Scientist: The surface this antibody Fv covers is formed by neighbouring helices and loops on a stress-response A/B barrel domain-containing protein from Umbelopsis.

The target sequence is: MTVVHVVLVKFKAEVGEAMKQELCNKVVSLKDVIPGIIKASAGKNFSDRSKGFEWGWVFEHTSKKDLDDYAVHPAHQEFVKLLGNYRTDILAFDYEI

The starting Fv is: VH: QVQLVQSGAEVKKPGSSVKVSCKASGGSVNSFAISWVRQAPGQGLEWMGWIFPILGFANYAQKFQGRVIITADESSNTAYMELNSLKSEDTAVYYCAKIKKELSKKPTKPGTLFLDIWGQGTMVTVSS VL: DIVLTQTPLSLPVSLGDQASISCRSSQSLGDEDSPNYPHWYLQKPGQSPKLLIYKTSNRASGVPDRFSGSGSGTDFTLKISRVEAEDLGVYFCSQTDAVLRTTFGAGTKLELK

Here is the predicted structure of the unmutated complex.
Amino acid sequence: MTVVHVVLVKFKAEVGEAMKQELCNKVVSLKDVIPGIIKASAGKNFSDRSKGFEWGWVFEHTSKKDLDDYAVHPAHQEFVKLLGNYRTDILAFDYEI
Amino acid sequence: QVQLVQSGAEVKKPGSSVKVSCKASGGSVNSFAISWVRQAPGQGLEWMGWIFPILGFANYAQKFQGRVIITADESSNTAYMELNSLKSEDTAVYYCAKIKKELSKKPTKPGTLFLDIWGQGTMVTVSS
Amino acid sequence: DIVLTQTPLSLPVSLGDQASISCRSSQSLGDEDSPNYPHWYLQKPGQSPKLLIYKTSNRASGVPDRFSGSGSGTDFTLKISRVEAEDLGVYFCSQTDAVLRTTFGAGTKLELK
């Protein structure tokens, strides 16, 4: 069963738009080195029902096991450390398709 | 197409260090991971480590942990491998190679990784 | 770690011969649910290695169709249907795992008798 991994983030007030876009480019780049990622996209929210979440990304993973492997992958862990310097809140939502 | 061009041959004394460069052209070094591989004279290929430049994150083979430092510089589009505390056994040709992910034709199956483009190699000779 | 064992280590041939090189892995490779596949590199005399075959059987760009790769489980084979002078060199089987660690076989030197 393919897994969809949705992540939404809020950023610290001092973080500019260029840095937010740079972080999105970095997270999407993980698709180039992590075998279990089928698709990745990231973008800025444009709707008014986001409860203050500004940006997010959607990944498709080949399986729940591959999502677990993604969570501990060294490249992903490095991104999580980097993101932690800029975000104030994070929400993850996962489902099978 | 991406090309990788490496720095020239070096002669070093035991106990010193060497820093080999690997310049990318035809693409950004931030768009792919780079693997470092060496080959002692008359021997096979030995993997040393990899770097993912966009994240500045490197990982090393256990044999080289503590002696090797792999870095990248986006502004010069160049990756580097530094090997410290050189010994005569470190005499080898050092290669950088681009890691490519090839997607599966079946969209629910994982891709695979391989070294699709190699630099020309850098001979490092360690002698007294 | 995945160990790749190549046989033979030296393969003397005459031009026009068929050549066959074996790669045996310590773990099963080439399962669709795993990224771990064998790949083949050719290192011609005085040159860097170049990708020849990826994902067991796919020829890299510009590789002639006299080269073919096959196998499953732990046993993989590279074949050259008619050896030409430009095919001489050392052939390495390899795999890169999901966390980008790479291993190589010891190499098979294809050389003239």

How do they meet?

Colleague: Heavy CDR2 lies against the target helices bearing Lys26 and Glu78, heavy CDR3 follows the loop from Ile34 to Ile37, and light CDR3 reaches Val33 and Pro74. All structures and outcomes here come from computation, not measurement. Numbering is sequential along each chain; binder residues are marked heavy or light, and the rest are the target's.

Scientist: What happens with heavy S31K and T108I?

Colleague: Heavy Ser31 only grazes Asp32, and heavy Thr108 brushes Thr2, Ile38 and Thr62. The design ranks far lower than the start, with no reliable placement on the target. Such faint original contacts do not explain the loss.

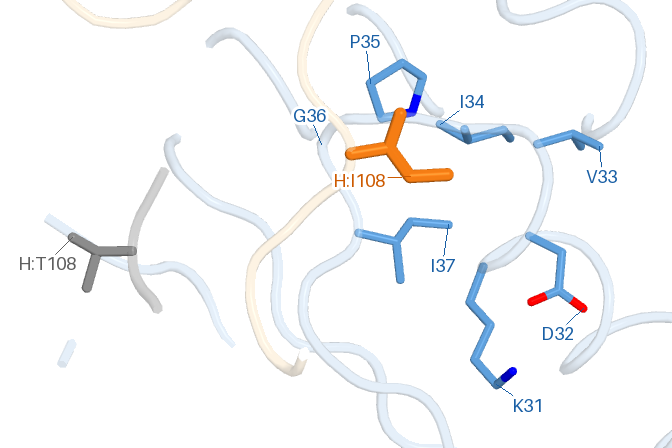
Heavy T108I is overlaid on the earlier pose with target Lys31 through Ile37, the old side chain gray, the new one orange and the target residues blue. The close-ups each come from a single predicted structure, whose polar contacts are dashed; only those that persist from model to model count as bonds in the text.

Scientist: And heavy L55S, P107S and G111S?

Colleague: Heavy Leu55 rests against Lys26, Ala75 and Phe79, heavy Pro107 skims Ile38, and heavy Gly111 shares a backbone hydrogen bond with target Pro35. The predicted loss is large, and the binding arrangement becomes uncertain. Serine may leave the leucine's nonpolar patch uncovered, though either loop mutation could contribute.

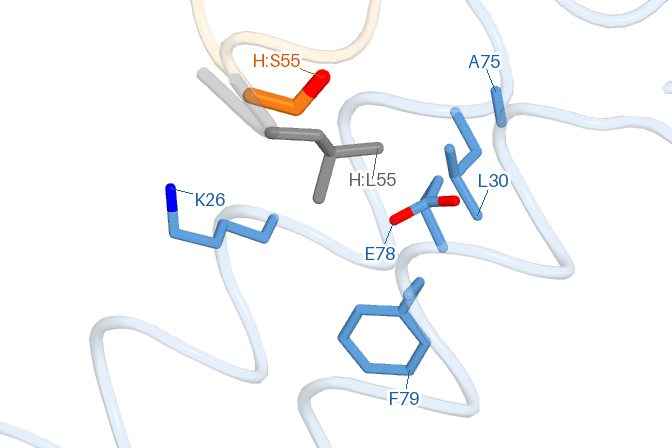
Heavy L55S is shown with target Lys26, Leu30, Ala75, Glu78 and Phe79.

Scientist: What about heavy F52L with P107R?

Colleague: Heavy Phe52 covers Ser29, Leu30 and Val33, while heavy Pro107 hardly reaches Ile38. This design ranks higher and becomes the parent sequence, on which further mutations are made. Heavy Leu52 keeps only Val33. Heavy Arg107 lies against Ile38 and forms a salt bridge with Glu60, despite the like charge of nearby Lys39. That bridge plausibly helps, but neither mutation is tested alone.

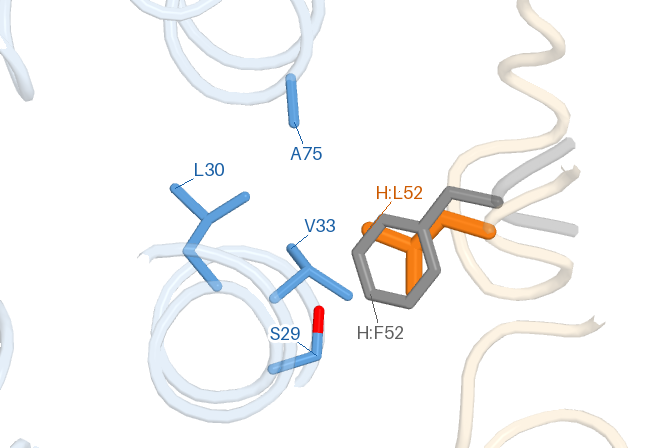
Heavy F52L appears with target Ser29, Leu30, Val33 and Ala75.

Scientist: How does heavy K101R with light P35Y fare?

Colleague: Heavy Lys101 hydrogen-bonds to the backbone of Lys31, Ile34 and Ile37, and light Pro35 meets target Pro35. The pair ranks lower. Heavy Arg101 leans on Lys31 and retains only the Ile37 bond. Light Tyr35 still meets target Pro35, but heavy Pro110 and Gly111 lose their contacts with it. The combination may unsettle heavy CDR3 in this parent sequence.

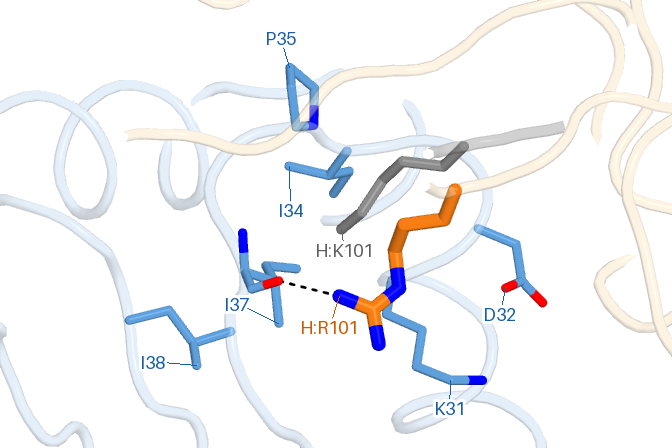
Heavy K101R is drawn with target Lys31, Asp32, Ile34, Pro35 and Ile37.

Scientist: What do heavy L55I and F57Y do?

Colleague: Heavy Leu55 now touches Lys26 and Phe79, and heavy Phe57 covers Pro74, Ala75 and Glu78. The ranking is essentially unchanged, so the parent sequence stays. Heavy Ile55 shifts to Leu30 and Glu78, while heavy Tyr57 keeps Pro74 and Glu78. Preserving an aliphatic side chain and a ring seems sufficient here.

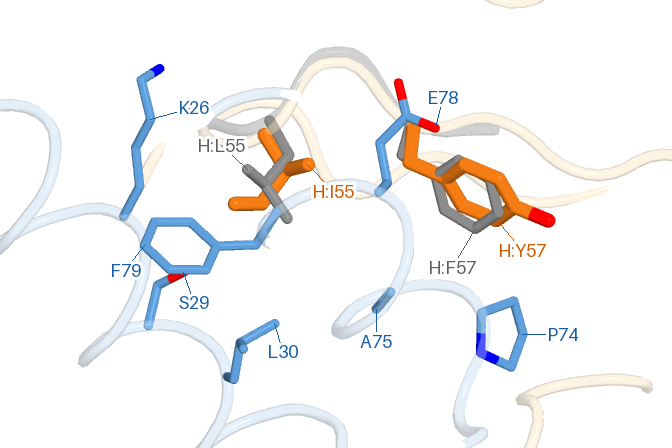
Heavy L55I and F57Y are shown with target Lys26, Leu30, Pro74, Glu78 and Phe79.

Scientist: And heavy I54Y with light V99Y?

Colleague: Heavy Ile54 sits against Asn25, Lys26 and Ser29, its backbone hydrogen-bonded to Lys26, and light Val99 touches Pro74. The result is a predicted loss. The tyrosines preserve all of this, and light Tyr99 adds His73, so the contacts leave the drop unexplained.

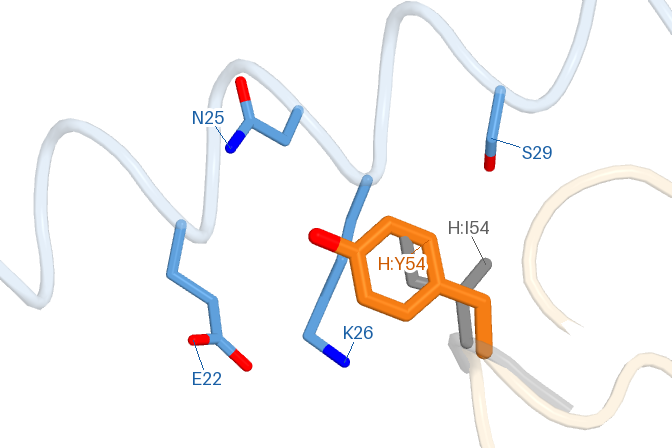
Heavy I54Y appears with target Glu22, Asn25, Lys26 and Ser29.

Scientist: Suppose the design has heavy L55E, F57W and K101V?

Colleague: Heavy Leu55 and Phe57 cover the helices around Phe79 and Pro74, and heavy Lys101 bonds to the target's backbone. It ranks far lower, and no dependable complex emerges. Glutamate would bring negative charge near Glu78, tryptophan needs more room, and valine's side chain cannot hydrogen-bond. Any of these could matter.

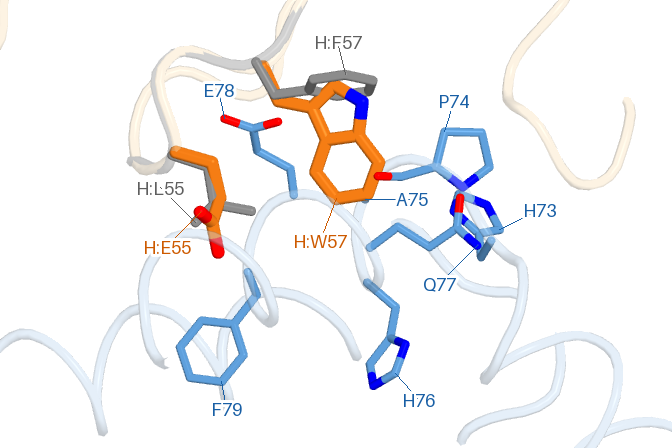
Heavy F57W and L55E are overlaid on the earlier pose with target His73 through Phe79.

Scientist: What comes of heavy L113F with light P35Y?

Colleague: Heavy Leu113 contacts target Val33 and Pro35, and light Pro35 also touches the latter. This is a predicted gain, and both mutations enter the parent sequence. Heavy Phe113 spreads across Asp32, Val33, Ile34 and Pro35, while light Tyr35 only grazes the target. Heavy Trp50 picks up Val33, though heavy Lys101 loses its Ile34 bond. The phenylalanine's broader coverage may help, but its effect is not isolated.

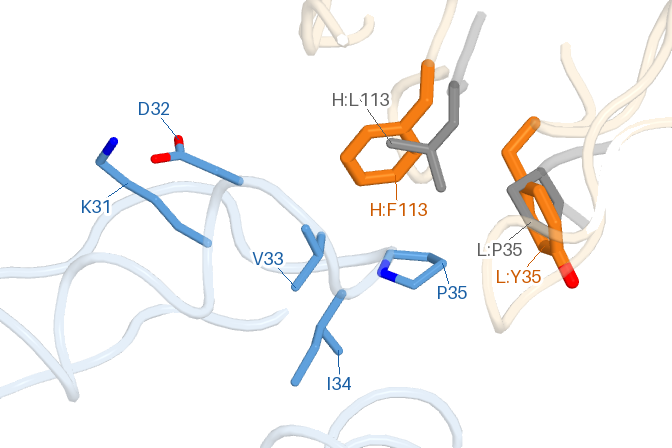
Heavy L113F and light P35Y are drawn with target Lys31 through Pro35.

Scientist: How about heavy K101N and L103K with light L100Y?

Colleague: Heavy Lys101 still bonds to the Lys31 and Ile37 backbone, heavy Leu103 brushes Ile37 and Ile38, and light Leu100 rests on Val33. A large predicted loss follows, without a trustworthy pose. Asparagine may be too short to reach that backbone, or tyrosine may crowd Val33.

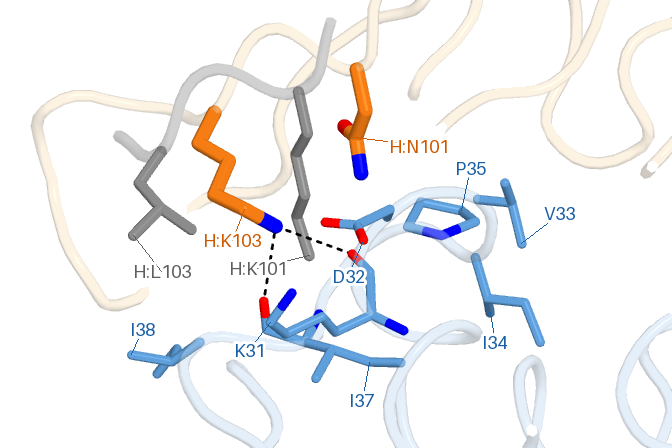
Heavy K101N and L103K are shown with target Lys31 through Pro35, Ile37 and Ile38.

Scientist: And heavy K101R and E102K with light E32G?

Colleague: Heavy Lys101 makes those same backbone bonds, whereas neither heavy Glu102 nor light Glu32 consistently touches the target. The design ranks higher and takes over as the parent sequence. Heavy Arg101 lies along Lys31 and bonds to the Ile37 backbone. The other new residues still lack steady contacts, but light Tyr35 now hydrogen-bonds to Asp66 and Asp69.

Removing the glutamates may ease repulsion from the target's acidic residues, or glycine may let light CDR1 resettle. Heavy Arg101 and light Tyr35 also occur together in an earlier, lower-ranking design, so their value appears to depend on context.

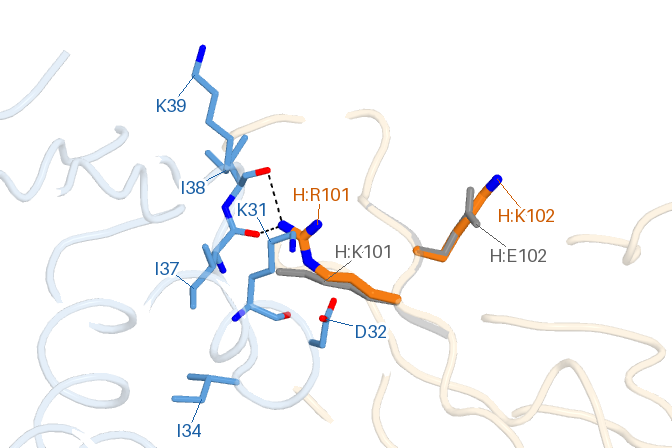
Heavy K101R and E102K appear with target Lys31, Asp32, Ile37 and Lys39.

Scientist: What happens with heavy L52E and R107I plus light L100G?

Colleague: Heavy Leu52 touches Ser29 and Val33, heavy Arg107 engages Ile38 and Glu60, and light Leu100 also touches Val33. This ranks far lower, and its position on the target is unresolved. Likely costs include the missing salt bridge and replacing Val33's nonpolar neighbours with a charge and a gap.

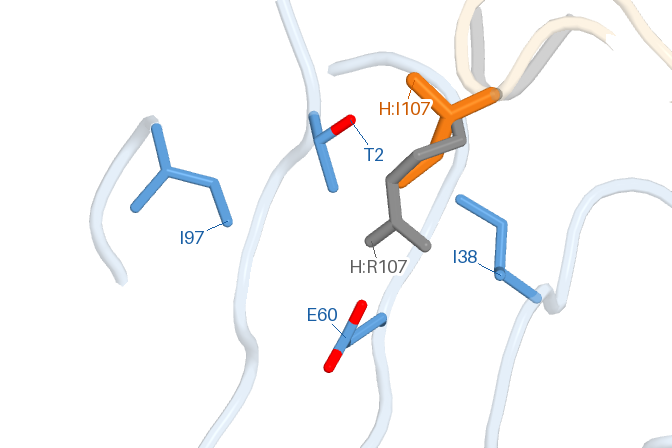
Heavy R107I is drawn with target Thr2, Ile38, Glu60 and Ile97.

Scientist: What about heavy L52V with light L100I?

Colleague: Both leucines contact Val33, and heavy Leu52 also reaches Ser29. The predicted loss is large. Both replacements keep Val33, but heavy Val52 misses Ser29 and heavy Leu55 loses Glu78. Those changes look small for such a drop; side chains that branch close to the backbone may fit poorly here.

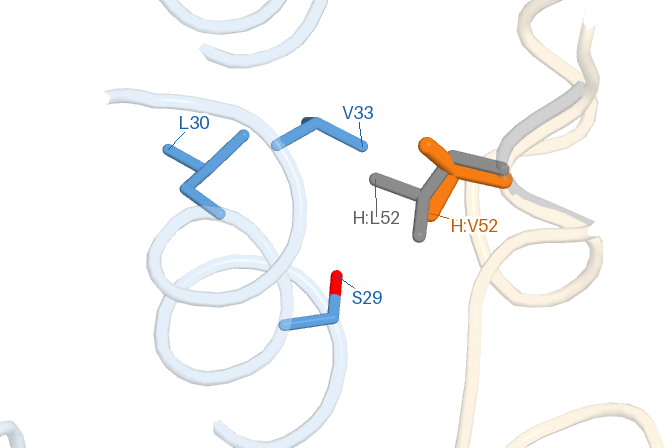
Heavy L52V is shown with target Ser29, Leu30 and Val33.

Scientist: How do heavy R101Y and T108L fare?

Colleague: Heavy Arg101 engages Lys31 and Ile37, while heavy Thr108 skims Met1, Thr2 and Thr62. They rank far lower. Heavy Tyr101 switches to target Pro35 and the Gly36 backbone, and heavy Leu108 remains peripheral. Heavy CDR2 loses contacts with Ser29, Val33 and Glu78, suggesting that the new loop arrangement comes at the expense of packing against the helices.

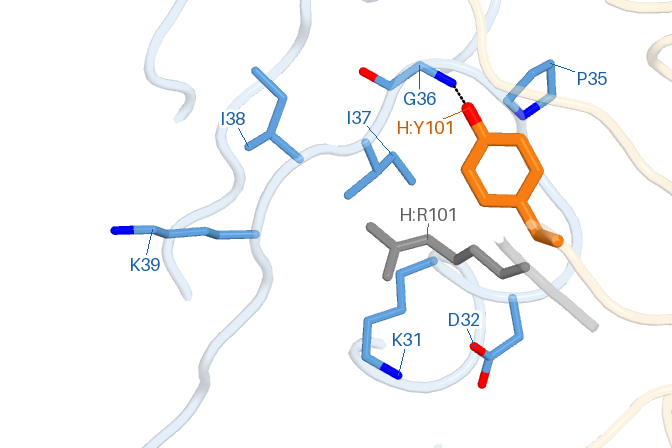
Heavy R101Y appears with target Lys31, Pro35, Gly36 and Ile37.

Scientist: And heavy K109G with F113I?

Colleague: Heavy Lys109 just reaches Thr62, and heavy Phe113 spans target Asp32 through Pro35. The outcome is a large predicted loss, with no convincing docked arrangement. Isoleucine probably cannot match the ring's coverage, and glycine may also loosen the loop.

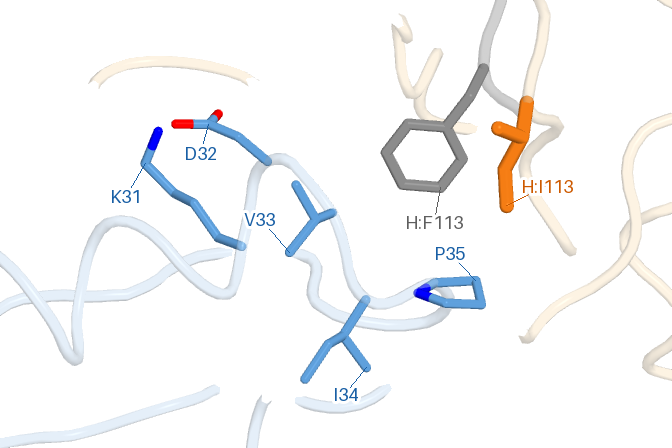
Heavy F113I is drawn with target Lys31 through Pro35.

Scientist: What do heavy A33S, R107F and T108N give?

Colleague: Heavy Ala33 grazes Asp32 and Val33, heavy Arg107 meets Ile38 and Glu60, and heavy Thr108 brushes Met1, Thr2 and Thr62. The design ranks lower. Heavy Ser33 gains a hydrogen bond to the Asp32 backbone and heavy Asn108 rests on Met1, but heavy Phe107 merely skims Thr2. Losing the arginine's contacts may outweigh the additions.

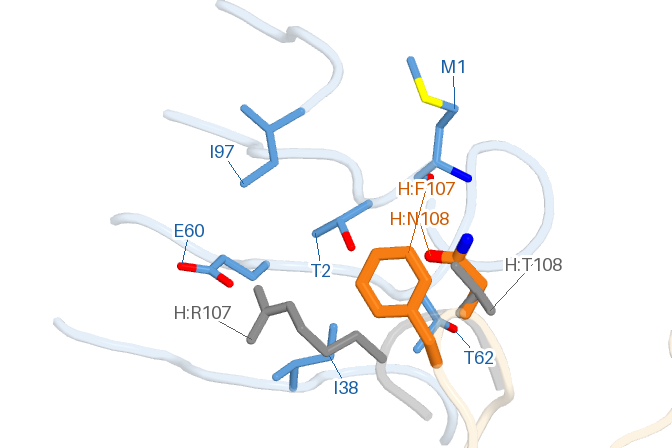
Heavy T108N and R107F are shown with target Met1, Thr2, Ile38, Glu60 and Thr62.

Scientist: Which design ranks highest overall?

Colleague: The one carrying heavy F52L, K101R, E102K, P107R and L113F with light E32G and P35Y. It ranks far higher than the start, and its interface is predicted with confidence.

Its sequence is: VH: QVQLVQSGAEVKKPGSSVKVSCKASGGSVNSFAISWVRQAPGQGLEWMGWILPILGFANYAQKFQGRVIITADESSNTAYMELNSLKSEDTAVYYCAKIKRKLSKKRTKPGTFFLDIWGQGTMVTVSS VL: DIVLTQTPLSLPVSLGDQASISCRSSQSLGDGDSYNYPHWYLQKPGQSPKLLIYKTSNRASGVPDRFSGSGSGTDFTLKISRVEAEDLGVYFCSQTDAVLRTTFGAGTKLELK

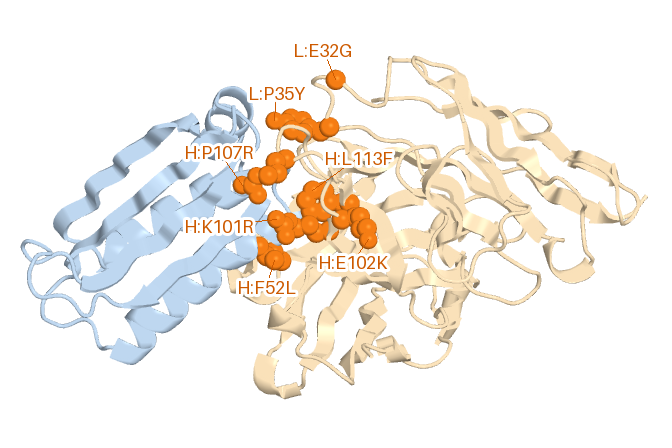
The whole final complex shows the target in pale blue, the binder in pale orange and side chains that differ from the start as orange spheres.

Scientist: So what does this target want from a binder?

Colleague: The predictions favor well-fitted nonpolar side chains around Val33: heavy Trp50, heavy Leu52 and light Leu100, with the ring of heavy Phe113 extending along the adjoining loop. Heavy Ile54, Leu55 and Phe57 and light Val99 cover the helices, where isoleucine at heavy 55 with tyrosine at heavy 57 is tolerated.

Around that core, they favor a long, positive hydrogen-bond donor at heavy 101 for the Ile37 backbone and arginine at heavy 107 for Glu60. Light Tyr35 reaches Asp66 and Asp69 in the design lacking heavy Glu102 and light Glu32.

They disfavor designs with acidic or small polar residues replacing the core leucines, beta-branched residues at both heavy 52 and light 100, or tyrosines at both heavy 54 and light 99. They also argue against giving up the charge at heavy 101 or 107, or the ring at heavy 113. Because every design combines mutations, these preferences for individual positions remain inferences.